The target was the eIF-4F 25 kDa subunit, the mRNA cap-binding protein, from Obtectomera: MSSTVIESVSSHLPERMKHPLRDEWTFWLLMGDKKNWEDNLEKLTSFSTVEDYWCLYHHMKVPSELKLGQDYMIFKKGIQPMWEDPHNKKGGRWLIMLDRMTSAHMDSIWADTVLILIGATLEHTDDICGVVVNVRDKNKISVWMKTNDSDPVLEVGRKLRKQFKIPYKFNYYKHNSSKSMYSM

The starting design was a 65-residue minibinder: MKPEKYDEIFFWFIDGNLYVVAGKNGKEFFYKFSFEDDKPVVEEVEDEEIKEFLRELKEEFKKLL

The predicted pose of the binder on its target:
């Protein structure tokens, strides 16, 4: 009588327990070279663990390696990186001008801003929608908020201001306005 | 949809590695993430001097209000 070979299921392989983030995030790229605007916007991947983010970080170009006219965008899952999205429509963004920064400094500020957001360490993290880096003649980083209320907006602005020691004022704009609502 | 997420996670890039202080229900967890052979590698930080340094960084971050 032959016994059925019972394959040893290797349940003893190191169990890899990924370390969850508070939120799930989606990484987007604006390509900037297509005729139709919607054709420029690409959803690349979503992530909800430190391991998946760390892997993504090592496989993606840094902002200084992007082409002129491109964007990176990291938004909470379910929020499209456009101001017409219902989560963004009633809010605005902190704008950080980087036009006098080195490429290394821009890349560092981008990386650190993403880490602060996905770590959910800001007291008003639920009012955060996402973060954008615009690669243009004048590079910019923006943190998008779902509200324009002064308490959450100013708290986020103070933290960003103190974190990054950039010599220019940070300006906050409603998405549908060119007039600064707050400055720091 | 995971019910056991950390409440907050503090990150620092130090010498090409990602150091982490994660919080859950008043407890702290300390990790070092490196990247080897094209994948993330994680280990718990057990060195008490490193853990204290990370706590100081976390407290300094929290004071920036």
């Amino acid at each position: 009588m032959s016994s059925t070979v019972i394959e040893s299921v290797s349940s003893h392989l190191p169990e890899r327990m990924k370390h969850p983030l508070r939120d799930e995030w989606t990484f987007w790229l604006l390509m900037g070279d297509k005729k139709n605007w919607e054709d420029n916007l690409e959803k690349l991947t979503s992530f909800s663990t430190v391991e998946d983010y760390w892997c993504l970080y090592h496989h993606m170009k840094v902002p200084s390696e992007l082409k002129l006219g491109q964007d990176y965008m990291i938004f909470k899952k379910g929020i499209q990186p456009m101001w017409e999205d219902p989560h963004n429509k009633k809010g605005g963004r902190w704008l950080i001008m980087l036009d006098r920064m080195t490429s290394a400094h821009m890349d560092s500020i981008w990386a650190d801003t993403v880490l602060i957001l996905i770590g959910a360490t800001l007291e008003h993290t639920d009012d955060i929608c996402g973060v954008v880096v615009n690669v243009r003649d004048k590079n910019k980083i923006s943190v998008w908020m779902k509200t324009n209320d002064s308490d959450p907006v100013l708290e986020v602005g103070r933290k960003l201001r103190k974190q990054f020691k950039i010599p220019y004022k940070f300006n906050y704009y409603k998405h549908n306005s060119s007039k600064s609502m707050y400055s720091m | 949809m995971k019910p056991e997420k950390y409440d907050e996670i503090f990150f620092w890039f130090i010498d090409g590695n990602l150091y982490v202080v994660a919080g859950k229900n008043g407890k702290e967890f300390f990790y070092k993430f490196s990247f080897e052979d094209d994948k993330p590698v994680v280990e718990e930080v057990e060195d008490e001097e490193i853990k204290e340094f990370l706590r100081e960084l976390k407290e300094e971050f929290k004071k920036l209000l």

The binder laid its four strands against a largely helical site. At the centre were the target's V50, W54, L115 and I118. The target's H19 and P20 lay in a flanking loop, while its I116, T121 and K159 met the binder's helix. All structures and binding outcomes here were computed from a model, and none was measured.

The first design carried L18I, in the binder's second strand, where the leucine rested against the target's W54 and L115. The mutation was predicted to be severely damaging and was dropped. The binder could no longer be placed on the target with confidence, so there were no new contacts to read. Isoleucine branches closer to the backbone than leucine, and that shape may have fitted poorly here.

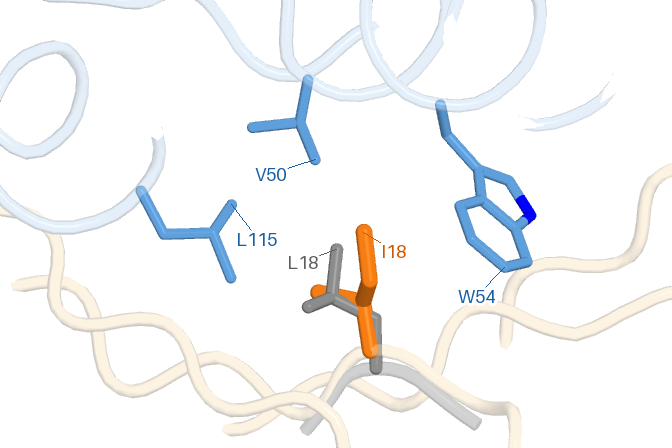
L18I with the target's V50, W54 and L115, showing the old side chain in gray, the new one in orange and target residues in blue. Each close-up shows one of several predicted models, with close polar atoms joined by dashes; some don't hold up in repeat predictions, and the text doesn't count them.

F13K replaced a first-strand phenylalanine that touched the target's W54, Y57, A111 and L115. It came out ahead in the prediction and became the running best. The lysine gave up A111, kept the other neighbours and hydrogen-bonded to Y57. Its long carbon chain probably preserved useful packing while its amine added a polar contact.

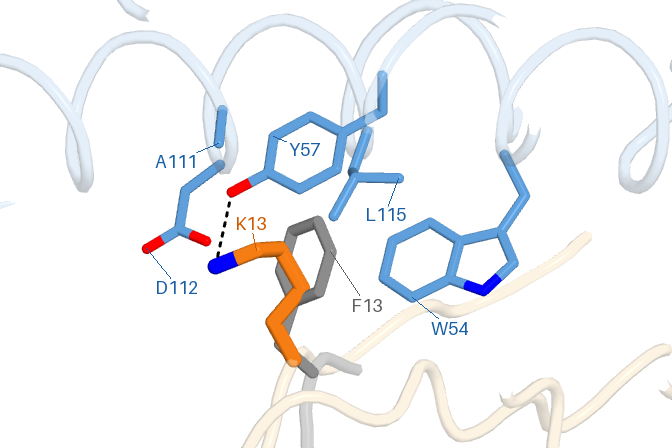
F13K with the target's W54, Y57, A111, D112 and L115.

F61V changed a residue in the binder's helix that lay against the target's I116, T121, K159 and Q163, with a backbone hydrogen bond to K159. The design underperformed in silico and was set aside. Valine only grazed Q163. It also branches at the beta carbon, a shape that helices tend to disfavor, so it may have unsettled this end of the binder.

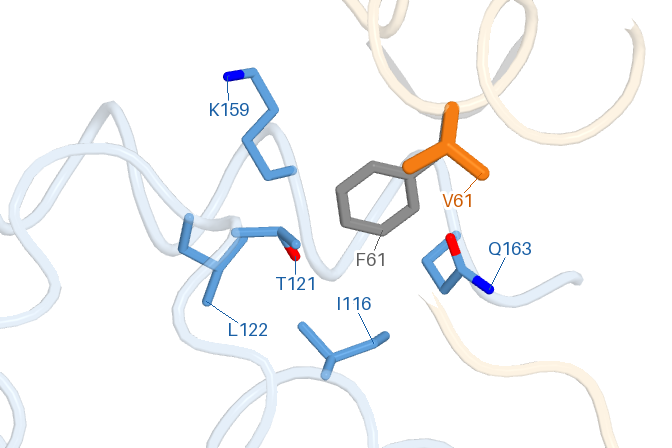
F61V with the target's I116, T121, L122, K159 and Q163.

G16A added a methyl group to a binder loop glycine that only brushed the target's W54. The predicted effect was neutral, and glycine stayed. Alanine made just as little contact, suggesting that the methyl had nothing much to engage.

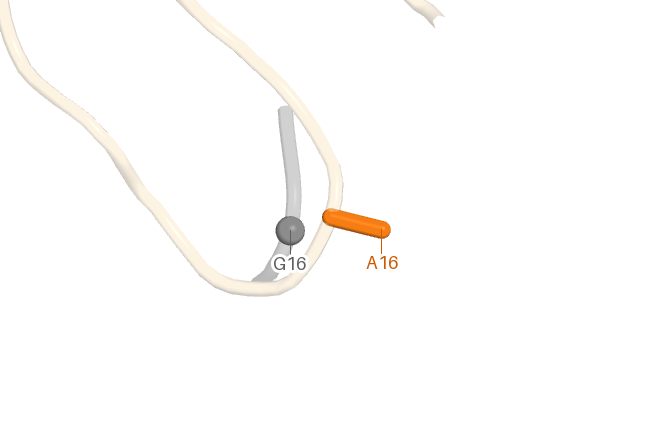
G16A, with no target residue near enough to be drawn.

Y31F removed the hydroxyl from a third-strand tyrosine that leaned on the target's H19. It was predicted to be tolerated, leaving the running best unchanged. Phenylalanine met H19 too, so the ring seemed sufficient for this contact.

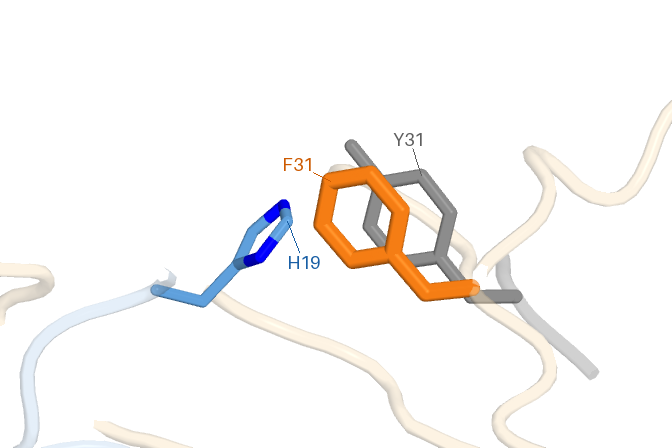
Y31F with the target's H19.

K13Y exchanged the binder lysine that lay along the target's W54, Y57 and L115 and hydrogen-bonded to Y57. This design was predicted to bind worse, so lysine remained. Tyrosine still touched W54 and Y57 but lost L115 and the hydrogen bond. With both phenylalanine and tyrosine behind lysine, the position appeared to prefer a flexible, charged chain to an aromatic ring.

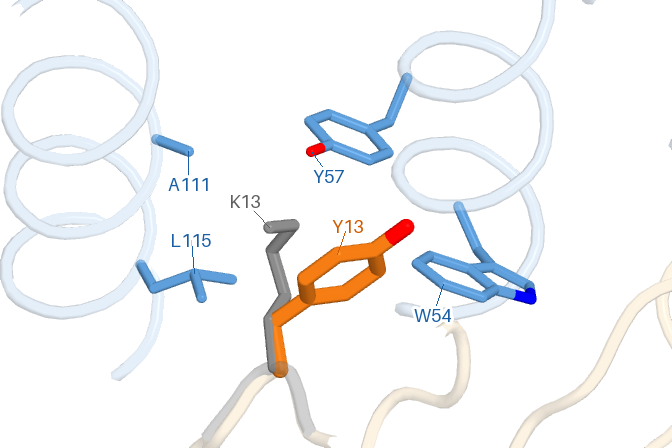
K13Y with the target's W54, Y57, A111 and L115.

V42E put an acid in the fourth strand, where valine had contacted the target's H19. The predicted effect was positive, and the mutation joined F13K in the running best. Glutamate kept the H19 contact, and a carboxylate is a plausible partner for histidine. Elsewhere, the binder's D38 gained a hydrogen bond to the target's H59 and its F33 backbone gained one to W54, while its F61 let go of K159. Some of the benefit may therefore have come from a shift in how the binder sat.

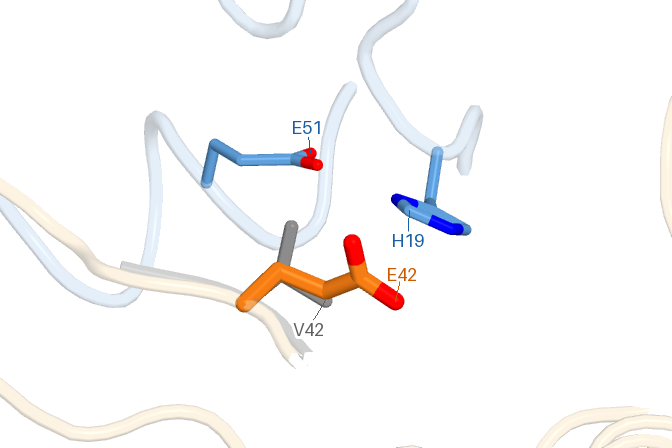
V42E with the target's H19 and E51.

F61Y added a hydroxyl to the helix phenylalanine, which now touched the target's I116 and T121. The design came out about level in the prediction and was not kept. Tyrosine hydrogen-bonded to T121 and reached K159 and Q163, but left I116. The gains and losses may have cancelled.

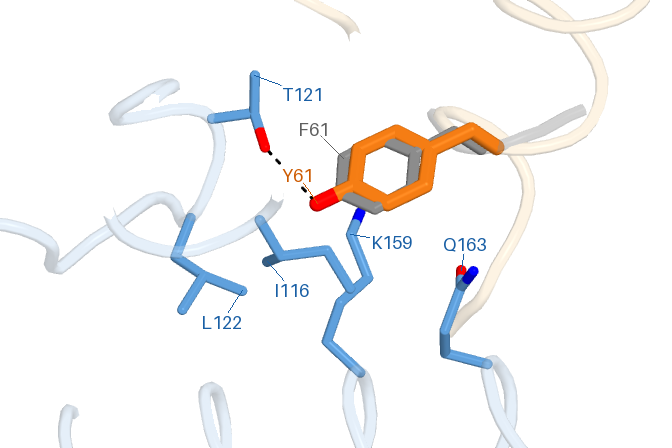
F61Y with the target's I116, T121, L122, K159 and Q163.

Y6H altered a loop near the binder's N-terminus, where tyrosine sat against the target's H19. It fell far behind in the prediction and was discarded. The histidine lay against the target's R22 instead, and hydrogen bonds from the binder's K13 to Y57 and its S34 to W54 disappeared. Such distant losses suggested that the tyrosine helped position the whole binder.

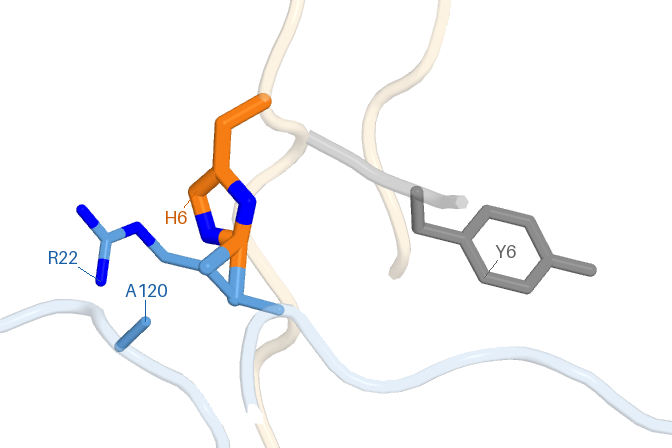
Y6H with the target's R22 and A120, the old binder overlaid on the new pose.

F61I swapped the helix phenylalanine, still against the target's I116 and T121, for isoleucine. The predicted effect was negative, and phenylalanine stayed. Like valine, isoleucine made only a glancing contact with the target's Q163. Both are beta-branched, which again pointed to a shape ill suited to this helix position.

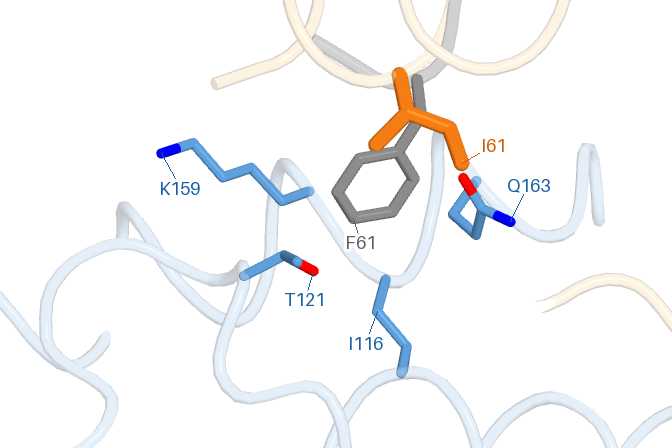
F61I with the target's I116, T121, K159 and Q163.

S34I enlarged a third-strand serine whose backbone hydrogen-bonded to the target's W54. The mutation was predicted to be damaging and was left out. Isoleucine scarcely reached W54, and the backbones of binder positions 33 and 34 both lost their bonds to it. The bulkier side chain may have nudged the strand out of place, which is one way a mutation can break a backbone contact.

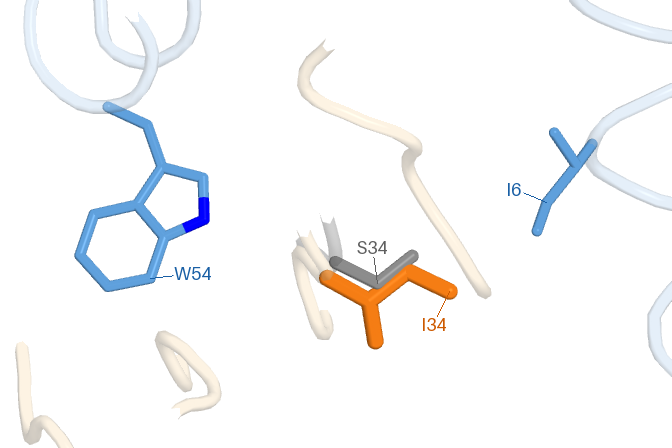
S34I with the target's I6 and W54.

Y6I placed an aliphatic side chain where the binder's loop tyrosine met the target's H19. It underperformed by a wide margin in silico, so tyrosine was retained. Isoleucine left H19 and only skimmed the target's R22, while the binder's F33 lost its packing against W54. Neither a smaller ring nor a branched hydrophobe had substituted for tyrosine, implying that its size and shape, and perhaps its hydroxyl, mattered.

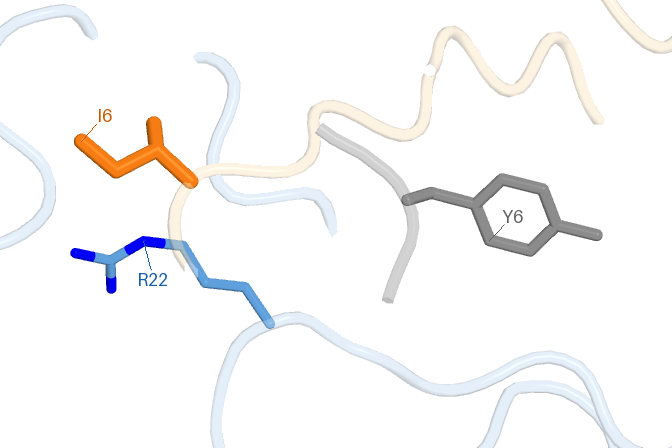
Y6I with the target's R22, the old binder overlaid on the new pose.

F11L trimmed a first-strand phenylalanine nestled among the target's V50, L115, I118 and G119. The design outperformed the running best in silico and took its place. Leucine kept the same neighbours. Meanwhile, the binder's K2 reached the target's K18 and formed a salt bridge with E51, and the binder's I9 traded its backbone hydrogen bond with G119 for packing there. The smaller side chain probably let the binder settle differently while still covering the hydrophobic patch.

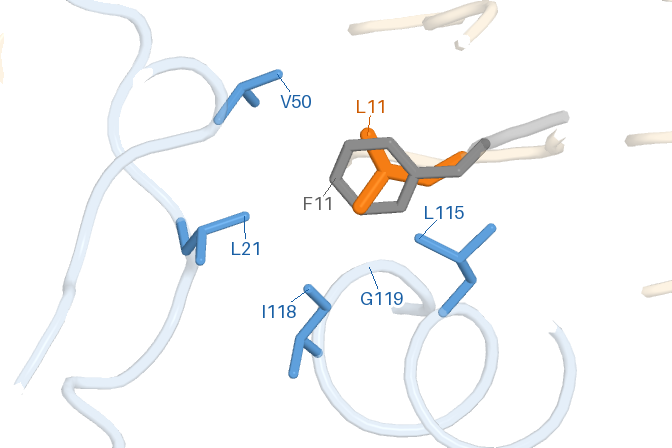
F11L with the target's L21, V50, L115, I118 and G119.

F61L replaced the helix phenylalanine, which in this running best touched the target's I116, L122 and K159. It was predicted to bind about as well and was not adopted. Leucine only brushed K159 and Q163, and the binder's E60 lost a salt bridge to the target's K162. Since leucine shed contacts without a clear penalty, lost packing alone could not explain the valine and isoleucine results. Leucine's greater ease in a helix was a likelier distinction.

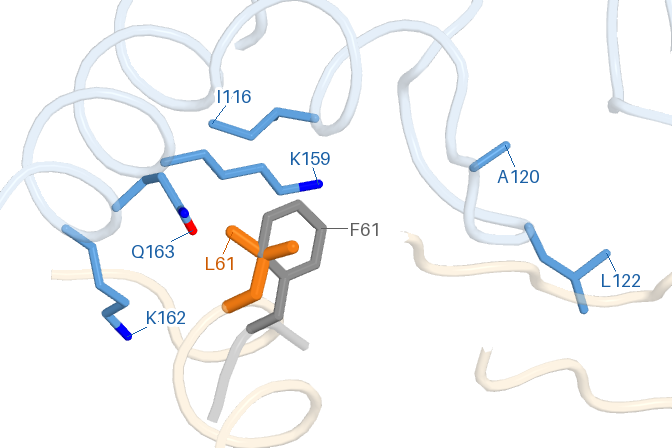
F61L with the target's I116, A120, L122, K159, K162 and Q163.

L65F enlarged the binder's C-terminal residue, which had only faint contact with the target's R158 and K162. The prediction was essentially unchanged, and leucine stayed. The ring merely grazed K162, probably too far toward the edge to add useful packing.

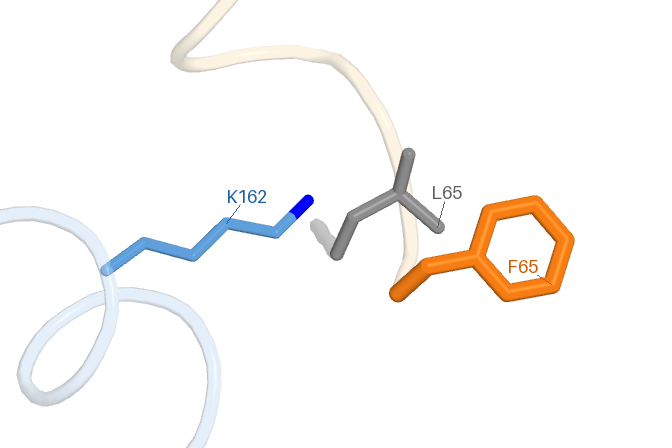
L65F with the target's K162.

D7Q removed the charge from a first-strand aspartate that had no consistent contact with the target. It came out behind in the prediction and was dropped. Glutamine found no lasting partner either, so contacts at this position did not explain the result. The binder's K2 lost its hold on the target's K18 and E51, which hinted at an indirect effect.

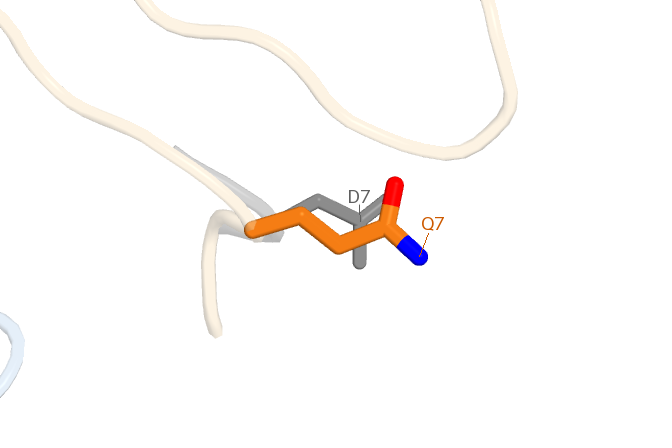
D7Q, with no target residue near enough to be drawn.

The best design overall combined F11L, F13K and V42E. It had a confidently modelled interface and was predicted to bind far better than the start.

Its sequence was: MKPEKYDEIFLWKIDGNLYVVAGKNGKEFFYKFSFEDDKPVEEEVEDEEIKEFLRELKEEFKKLL

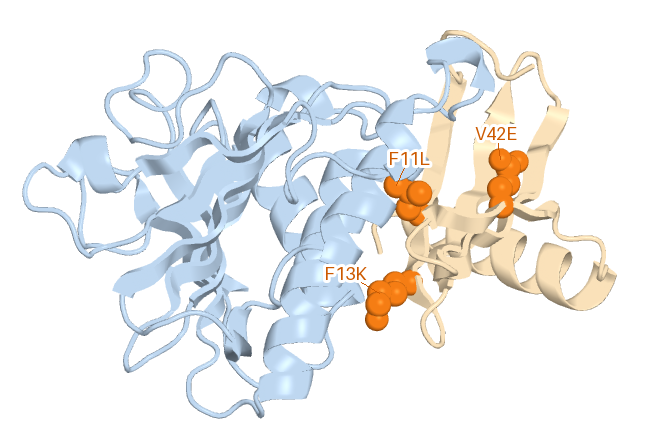
The final complex, with the target in pale blue, the binder in pale orange and the side chains changed by F11L, F13K and V42E as orange spheres.

For this target, the predictions favor a hydrophobic centre with well-fitted side chains: leucine at binder position 11 against the target's V50, L115 and I118, and leucine at 18 against W54 and L115. Beside that centre, they favor lysine over an aromatic ring at 13, next to the target's Y57, and serine at 34, where the backbone bonds to W54. Around the target's H19, they favor tyrosine at binder position 6, glutamate at 42 and either tyrosine or phenylalanine at 31. The binder's F33, F35 and P40 also lined the interface, though they were never varied.

In the binder's helix, the predictions accept phenylalanine, tyrosine or leucine at 61 and disfavor beta-branched valine and isoleucine. They argue most strongly against isoleucine at 18 and histidine or isoleucine at 6, and also against isoleucine at 34 and glutamine at 7. Extra bulk at the peripheral positions 16 and 65 brought no predicted gain.